The starting design, a 119-residue nanobody, was modelled against an acidic helix and the neighbouring strand of flavodoxin from Paraferrimonas. All structures and effects described here were computed, with no input from binding measurements.

Target sequence: MNRVTLVYGTVYGSAESVAESLEAYFIEQGLTTSLIEEATIDDITQLSPQEDLLIVITSTTGQGDLPETIYPLHQQLSEQFPLLNGLPFKVVALGDSSYTDSYCGAGQKMQTLLEELQGKPLSSMLAIDSLETMEPEQDALAWAQSFIEQRHDASVA

Starting nanobody: QVQLVESGGGLVQPGGSLRLSCAASGFTLSKSGNYWVRQAPGKGPEWLSHMLSSSGYTKYTDSVKGRFTISRDNAKNTLYLQMNSLKPDDTAVYYCVAVLHRRISLIYWGQGTQVTVSS

In silico complex, binder last:
Amino acid sequence: MNRVTLVYGTVYGSAESVAESLEAYFIEQGLTTSLIEEATIDDITQLSPQEDLLIVITSTTGQGDLPETIYPLHQQLSEQFPLLNGLPFKVVALGDSSYTDSYCGAGQKMQTLLEELQGKPLSSMLAIDSLETMEPEQDALAWAQSFIEQRHDASVA
Amino acid sequence: QVQLVESGGGLVQPGGSLRLSCAASGFTLSKSGNYWVRQAPGKGPEWLSHMLSSSGYTKYTDSVKGRFTISRDNAKNTLYLQMNSLKPDDTAVYYCVAVLHRRISLIYWGQGTQVTVSS
């Protein structure tokens, strides 16, 4: 894996800030990085399972709904249903746990769809709770640092 | 057309302070990710601090946290690094870096400014 593609959906900018923080980290690690606000289906289907990692960062709006900046991508993927052939992915979901029935619902929708399309999740969805932190960037970075550390250990072995 | 020019480096005694400036031209700093990176003799680059374009969120590496402060003056299109409580280990060339968010992120480096902390 040599390239990271960051796709985000946001209402108030929190998911954009998390995505940019991850972009900064992966650039520091020497990876070719893309940060895409209003991604289209082509931005996903052109990715190579051997070279690329897809990271989806999204907040949740309404009653577990996707923000407008990422909803069209989910719709295009659902309708065209392109098989991703084991494309590695990670979903980072921003939510508010006071909304127990819809907590991180947008992230869960993306996680479920990417799995149905035969994406290969790196791990379970990361859920970041706005009630527990004012700096979701730190939680996302902690995951990314752990991921890179594990990748270095695997490449040494 | 894109240019980053650092200034404000120099010789300073341990415990002293310096403020580095990075003047940007050809693009708007506030619409890019902004970074300070240093490279000490015989070492690889160390990414010290950044300020995100989207939120203004700042992060610092542990070695400078509490001593260094990143800031930006948007009217002057200039990034700053306030460096306090300087130590000999802070001796390095300091670079301003900007990341322009494209479908492949574009990374621009300044020429660097030397900081020397010595008695």

With each chain numbered sequentially, CDR2 lay around target Glu20, while CDR3 met target Glu23 and Ile27 and paired with the strand at target Thr33.

The first round introduced Ser54→Tyr + Val99→Ile. The serine had touched target Glu16 and hydrogen-bonded to Glu20; the valine had rested on target Ile27. The pair was disfavored by the calculation. No reliable pose emerged, so crowding by either larger residue remained conjecture.

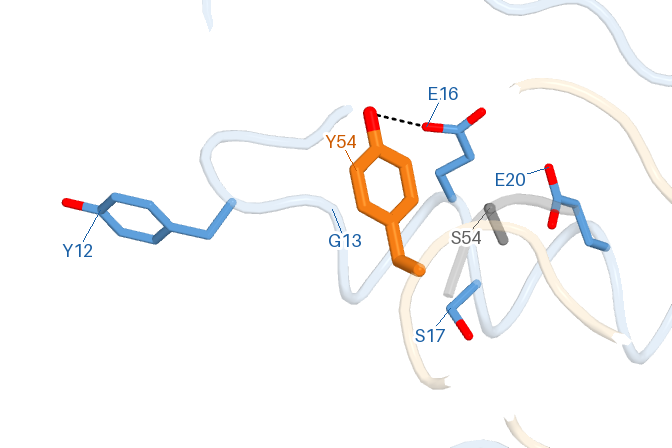
Ser54→Tyr near target Glu16 and Glu20, with the old side chain gray, the new one orange and target residues blue. These views use one predicted model apiece and draw its polar contacts as dashes; a bond that most other predictions lack is treated as absent in the text.

Ser105→Val + Ile107→Val replaced a serine bonded to target Glu23 and Thr33 and an isoleucine lying against target Ile27. This was a poorer predicted binder. Its placement was uncertain, although valine necessarily lacked the serine's hydrogen-bonding hydroxyl.

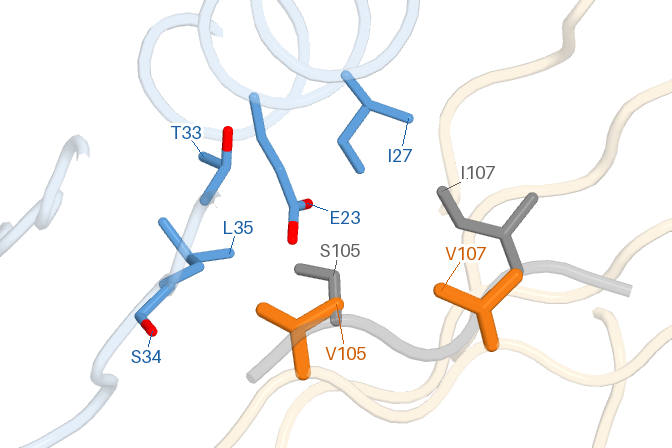
Ser105→Val + Ile107→Val beside target Glu23, Ile27 and Thr33.

Leu52→Lys altered a CDR2 residue nestled against target Ser17, Glu20 and Ser21. It came out behind in the prediction, without a dependable pose. Burying a charge may have been costly even on this acidic surface.

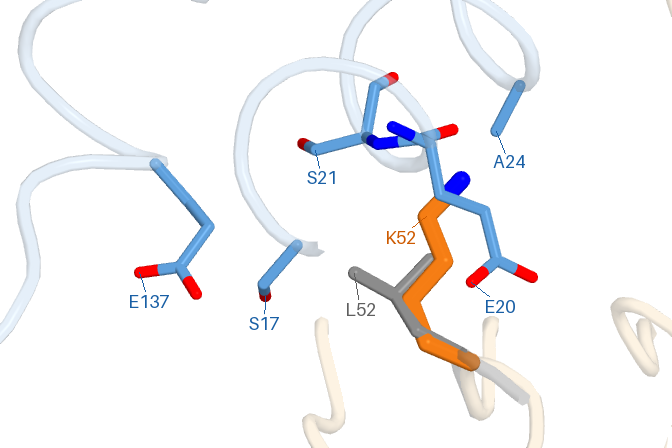
Leu52→Lys, overlaid on the earlier pose, near target Ser17, Glu20 and Ser21.

Leu52→Val + Ser54→Glu changed the same leucine and the serine bonded to target Glu20. The pair was strongly favored by the calculation and became the parent sequence. The pose shifted: Val52 lay against target Glu16 and Ser17, Glu54 made a backbone hydrogen bond to target Glu16, and binder Tyr35 and His50 gained bonds to target Glu20. This reseating plausibly outweighed lost contacts at binder Ser55 and Tyr57 and the approach of Glu54 to like-charged target Glu37, though neither change could be credited alone.

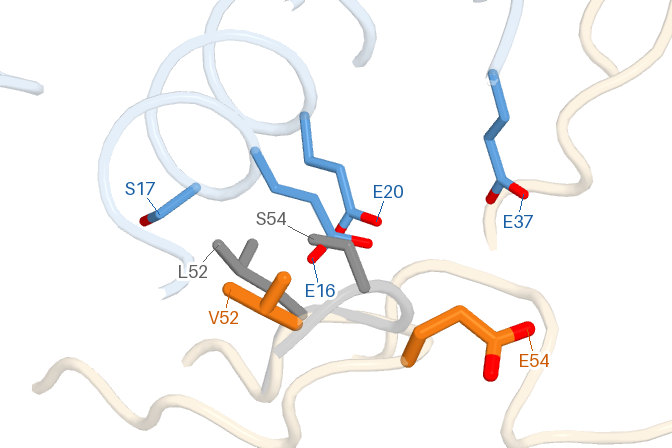
Leu52→Val + Ser54→Glu near target Glu16, Glu20 and Glu37, with the old binder overlaid on the new pose.

In round five, Ile104→Asp replaced a CDR3 side chain resting on target Thr32. It was expected to reduce affinity. The aspartate only grazed the strand and binder Arg102 lost its backbone bond to target Ser34, suggesting a loosened loop.

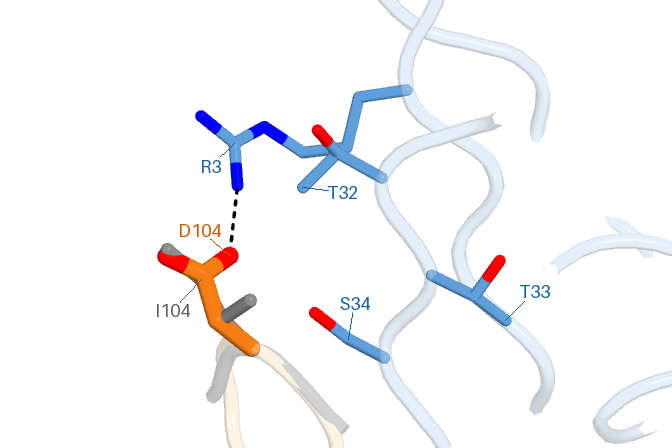
Ile104→Asp beside target Thr32, Thr33 and Ser34.

Val52→Gly + Glu54→Tyr revisited two residues touching target Glu16. The variant came out far behind in the prediction. It adopted a different pose, with Tyr54 near target Tyr25 and Glu28 and Gly52 hardly engaged, perhaps because CDR2 no longer fitted its former seat.

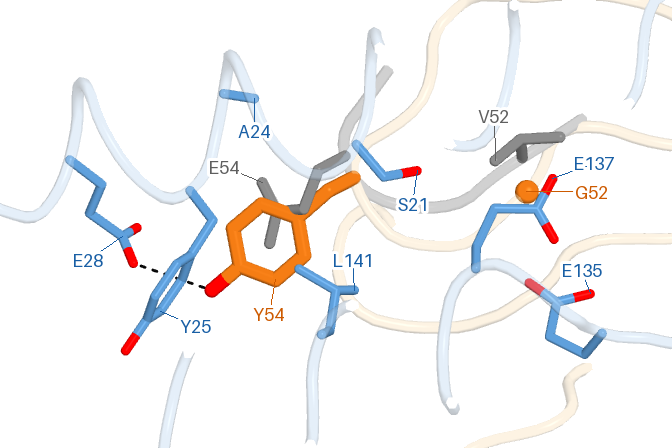
Val52→Gly + Glu54→Tyr with target Tyr25, Glu28 and Glu137, the old binder overlaid on the new pose.

Ser105→Thr added a methyl group to the residue bonded to target Glu23 and the backbone of target Thr33 and Leu35. It was strongly disfavored by the calculation and could not be placed reliably. Since the hydroxyl remained, limited room seemed the likelier cause.

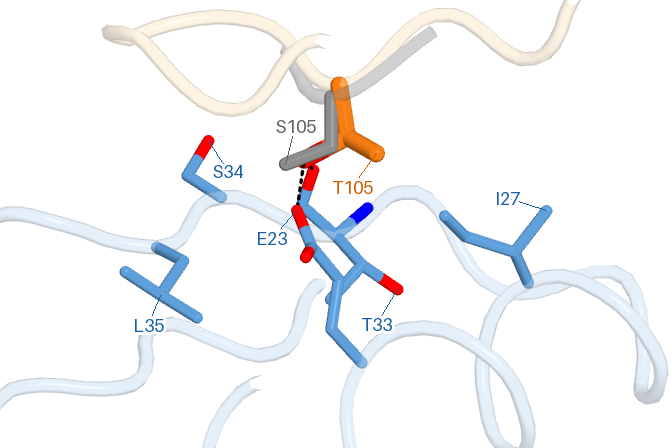
Ser105→Thr among target Glu23, Thr33 and Leu35.

Leu100→Glu changed a CDR3 residue that only brushed target Glu23. It was expected to enhance affinity and was carried forward. The glutamate was equally peripheral, while binder Ile107 gained contact with target Glu28 and binder Arg103 lost a backbone bond to target Ser34. These contacts did not explain the gain.

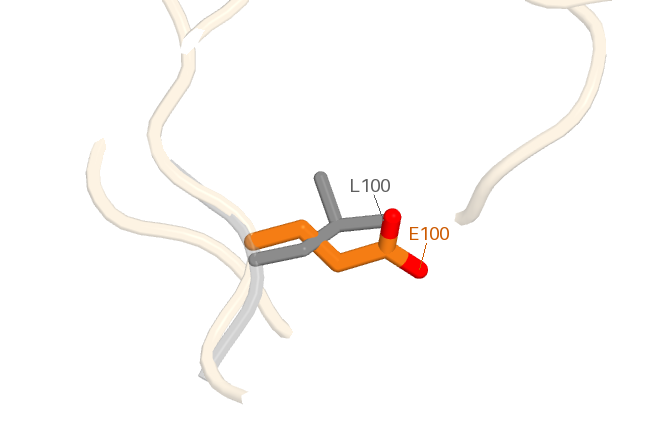
Leu100→Glu, with no target residue close enough to draw.

Next, Tyr57→Ile replaced a CDR2 ring lying against target Ser17. This better predicted binder became the parent sequence. Ile57 settled on target Gly13, and binder Glu54 and Ser55 formed hydrogen bonds to target Glu16, suggesting that the smaller hydrophobe let the loop approach the start of the helix.

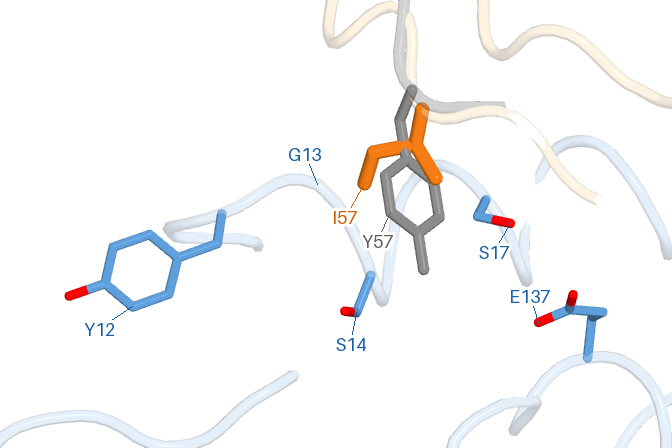
Tyr57→Ile near target Gly13 and Ser17.

In round ten, Glu54→Gln neutralized a residue bonded through its backbone to target Glu16 and close to target Glu37. It came out about level in the prediction and was not retained. Gln54 hydrogen-bonded to target Glu37, but binder Arg103 lost its salt bridge to target Asp43, possibly offsetting the benefit.

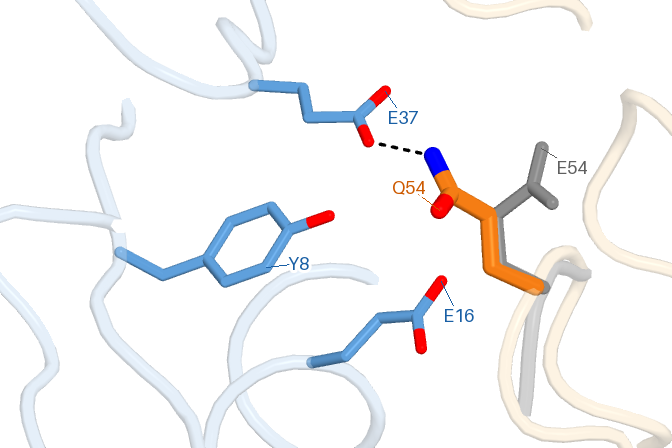
Glu54→Gln beside target Glu16 and Glu37.

Ser105→Tyr placed a ring where serine bridged target Glu23 and Thr33. It was a much poorer predicted binder. Tyr105 kept the main-chain pairing and lay against target Ile27, Thr32 and Thr33, but this packing apparently could not replace the serine's side-chain hydrogen bonds.

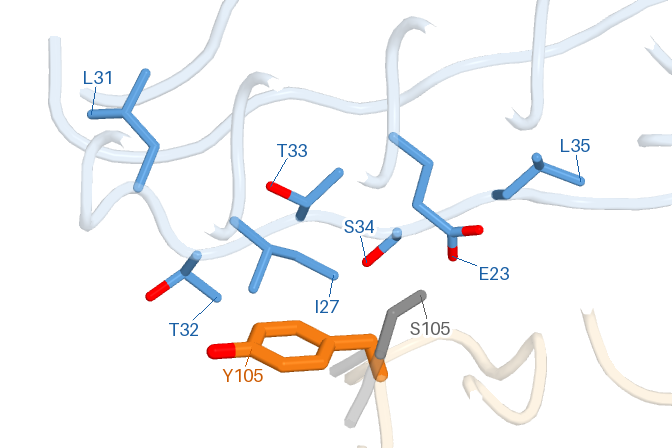
Ser105→Tyr among target Glu23, Ile27, Thr32 and Thr33.

Ser53→Asp + Ser55→Gly removed hydroxyls bonded to target Glu20 and Glu16, respectively. The pair was expected to reduce affinity greatly. Asp53 faced both glutamates with a like charge and Gly55 made no lasting contact, so repulsion and lost bonds probably both contributed.

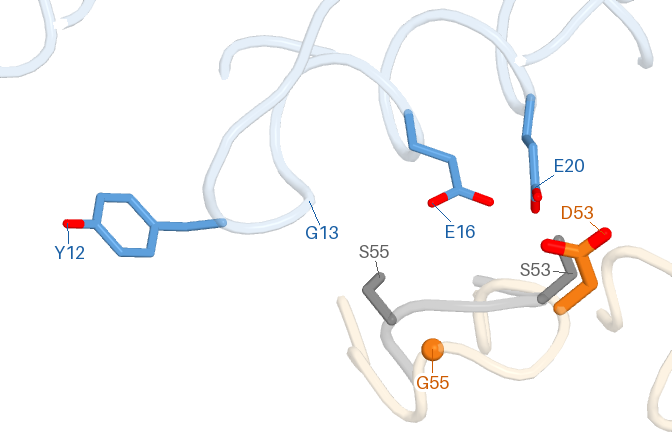
Ser53→Asp + Ser55→Gly near target Glu16 and Glu20.

Arg103→His + Ile107→Thr altered the salt bridge to target Asp43 and the packing against target Ile27 and Glu28. The calculation disfavored the pair. His103 made only a backbone bond to target Ser34, and Thr107 scarcely reached target Ile27; either loss could have been responsible.

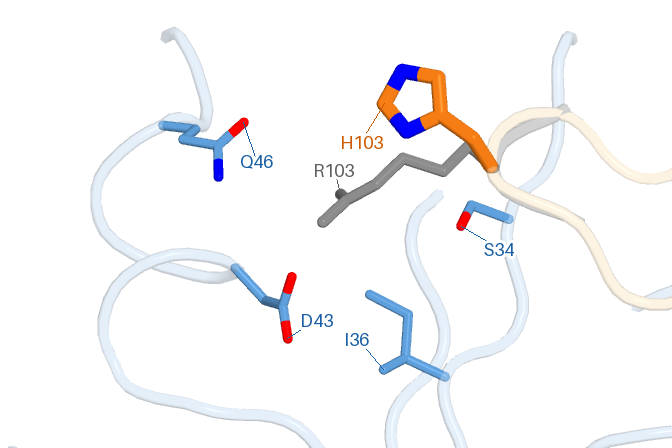
Arg103→His near target Ser34 and Asp43.

Glu54→Tyr + Ser105→Thr changed one residue bonded to target Glu16 and another bonded to target Glu23 and Thr33. The variant fell far behind in the prediction. Those bonds survived, so the contacts explained little, although Thr105 now also pressed on target Ile27 and Thr33. Crowding there would fit the earlier result for threonine alone.

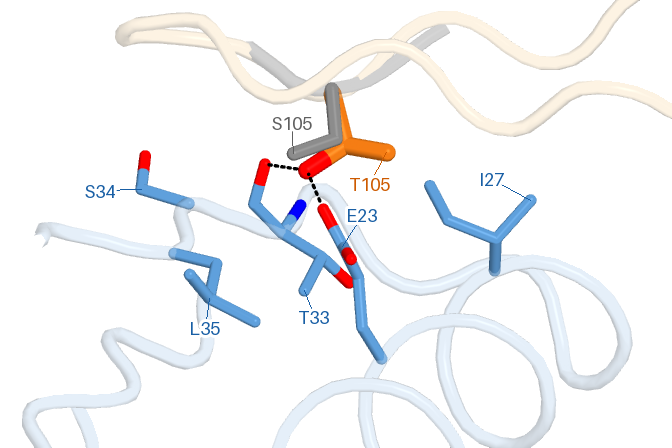
Ser105→Thr beside target Glu23, Ile27 and Thr33.

Round fifteen combined Ser53→Thr + Ile104→Asp, at residues that bonded to target Glu20 and rested on target Thr32. The pair came out ahead in the prediction and was carried forward. Thr53 kept the serine's bonds, Asp104 touched target Thr32 and made a backbone bond to Ser34, and binder Arg102 paired with the main chain of target Leu35. Better strand pairing may have helped. Asp104 alone had been disfavored in an earlier parent sequence, so either Thr53 compensated or the context altered its effect.

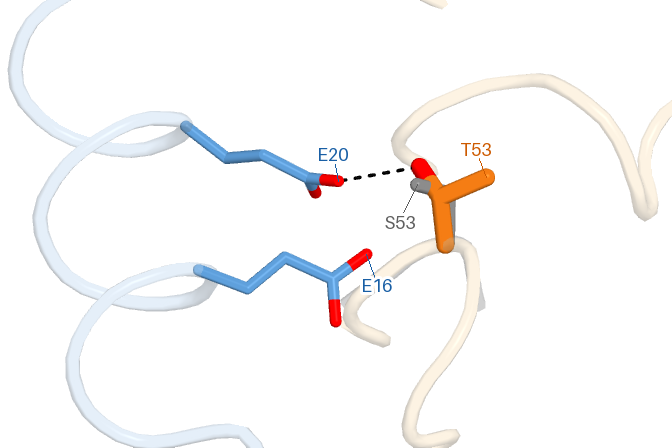
Ser53→Thr beside target Glu16 and Glu20.

Tyr35→Ser + Ser55→Asp replaced a CDR1 ring that covered target Ala24 and bonded to the backbone of target Glu20, and a serine bonded to target Glu16. The calculation strongly disfavored the pair and gave no trustworthy pose. Lost packing and acid repulsion were both plausible causes.

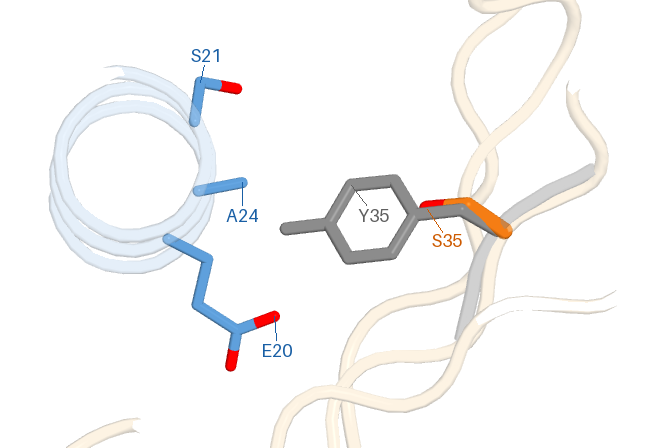
Tyr35→Ser, overlaid on the earlier pose, near target Glu20 and Ala24.

Tyr35→His + Ser105→Trp changed that same tyrosine and the serine linking target Glu23 to the strand. This was a far poorer predicted binder, with no settled placement. Tryptophan was probably too bulky, although the histidine's share could not be separated.

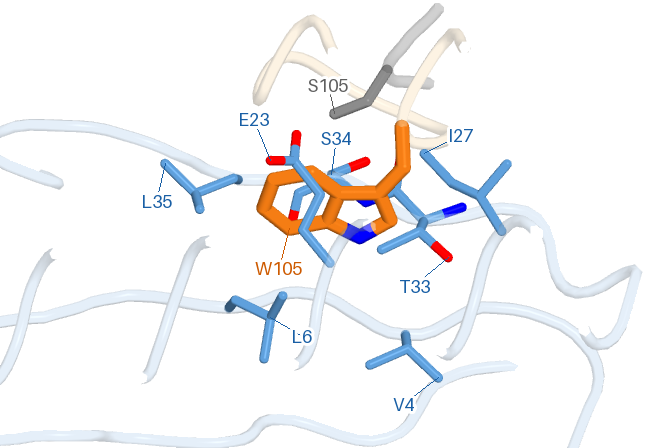
Ser105→Trp, overlaid on the earlier pose, among target Glu23, Ile27 and Thr33.

The best design was therefore that of round fifteen, carrying Leu52→Val + Ser53→Thr + Ser54→Glu + Tyr57→Ile + Leu100→Glu + Ile104→Asp. It was a far better predicted binder than the start, with a confidently modelled interface.

Final nanobody: QVQLVESGGGLVQPGGSLRLSCAASGFTLSKSGNYWVRQAPGKGPEWLSHMVTESGITKYTDSVKGRFTISRDNAKNTLYLQMNSLKPDDTAVYYCVAVEHRRDSLIYWGQGTQVTVSS

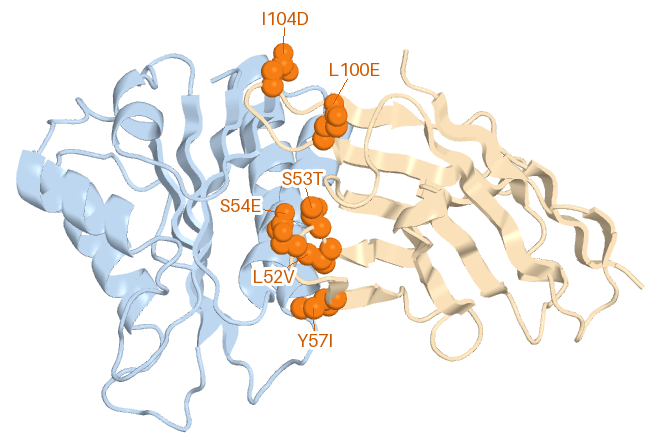
The final complex, with the target pale blue, the binder pale orange and the changed side chains as orange spheres.

Overall, the predictions favored a binder that offered hydrogen-bond donors to target Glu16, Glu20 and Glu23, through hydroxyls at binder positions 53, 55 and 105 and histidines at 50 and 101. Compact hydrophobes suited positions 52 and 57, position 54 accepted glutamate or glutamine, and glutamate was preferred to leucine at the peripheral position 100. CDR3 paired with the target strand, and its Ser105 was the clearest requirement, since every variant with a larger residue there fell behind. Paired changes argued more tentatively for keeping binder Tyr35, Arg103 and Ile107 against target Ala24, Asp43 and Ile27, respectively. The predictions discouraged lysine at 52 and, again only in paired changes, glycine at 52, tyrosine at 54, and acids at 53 or 55, directly facing the target's glutamates.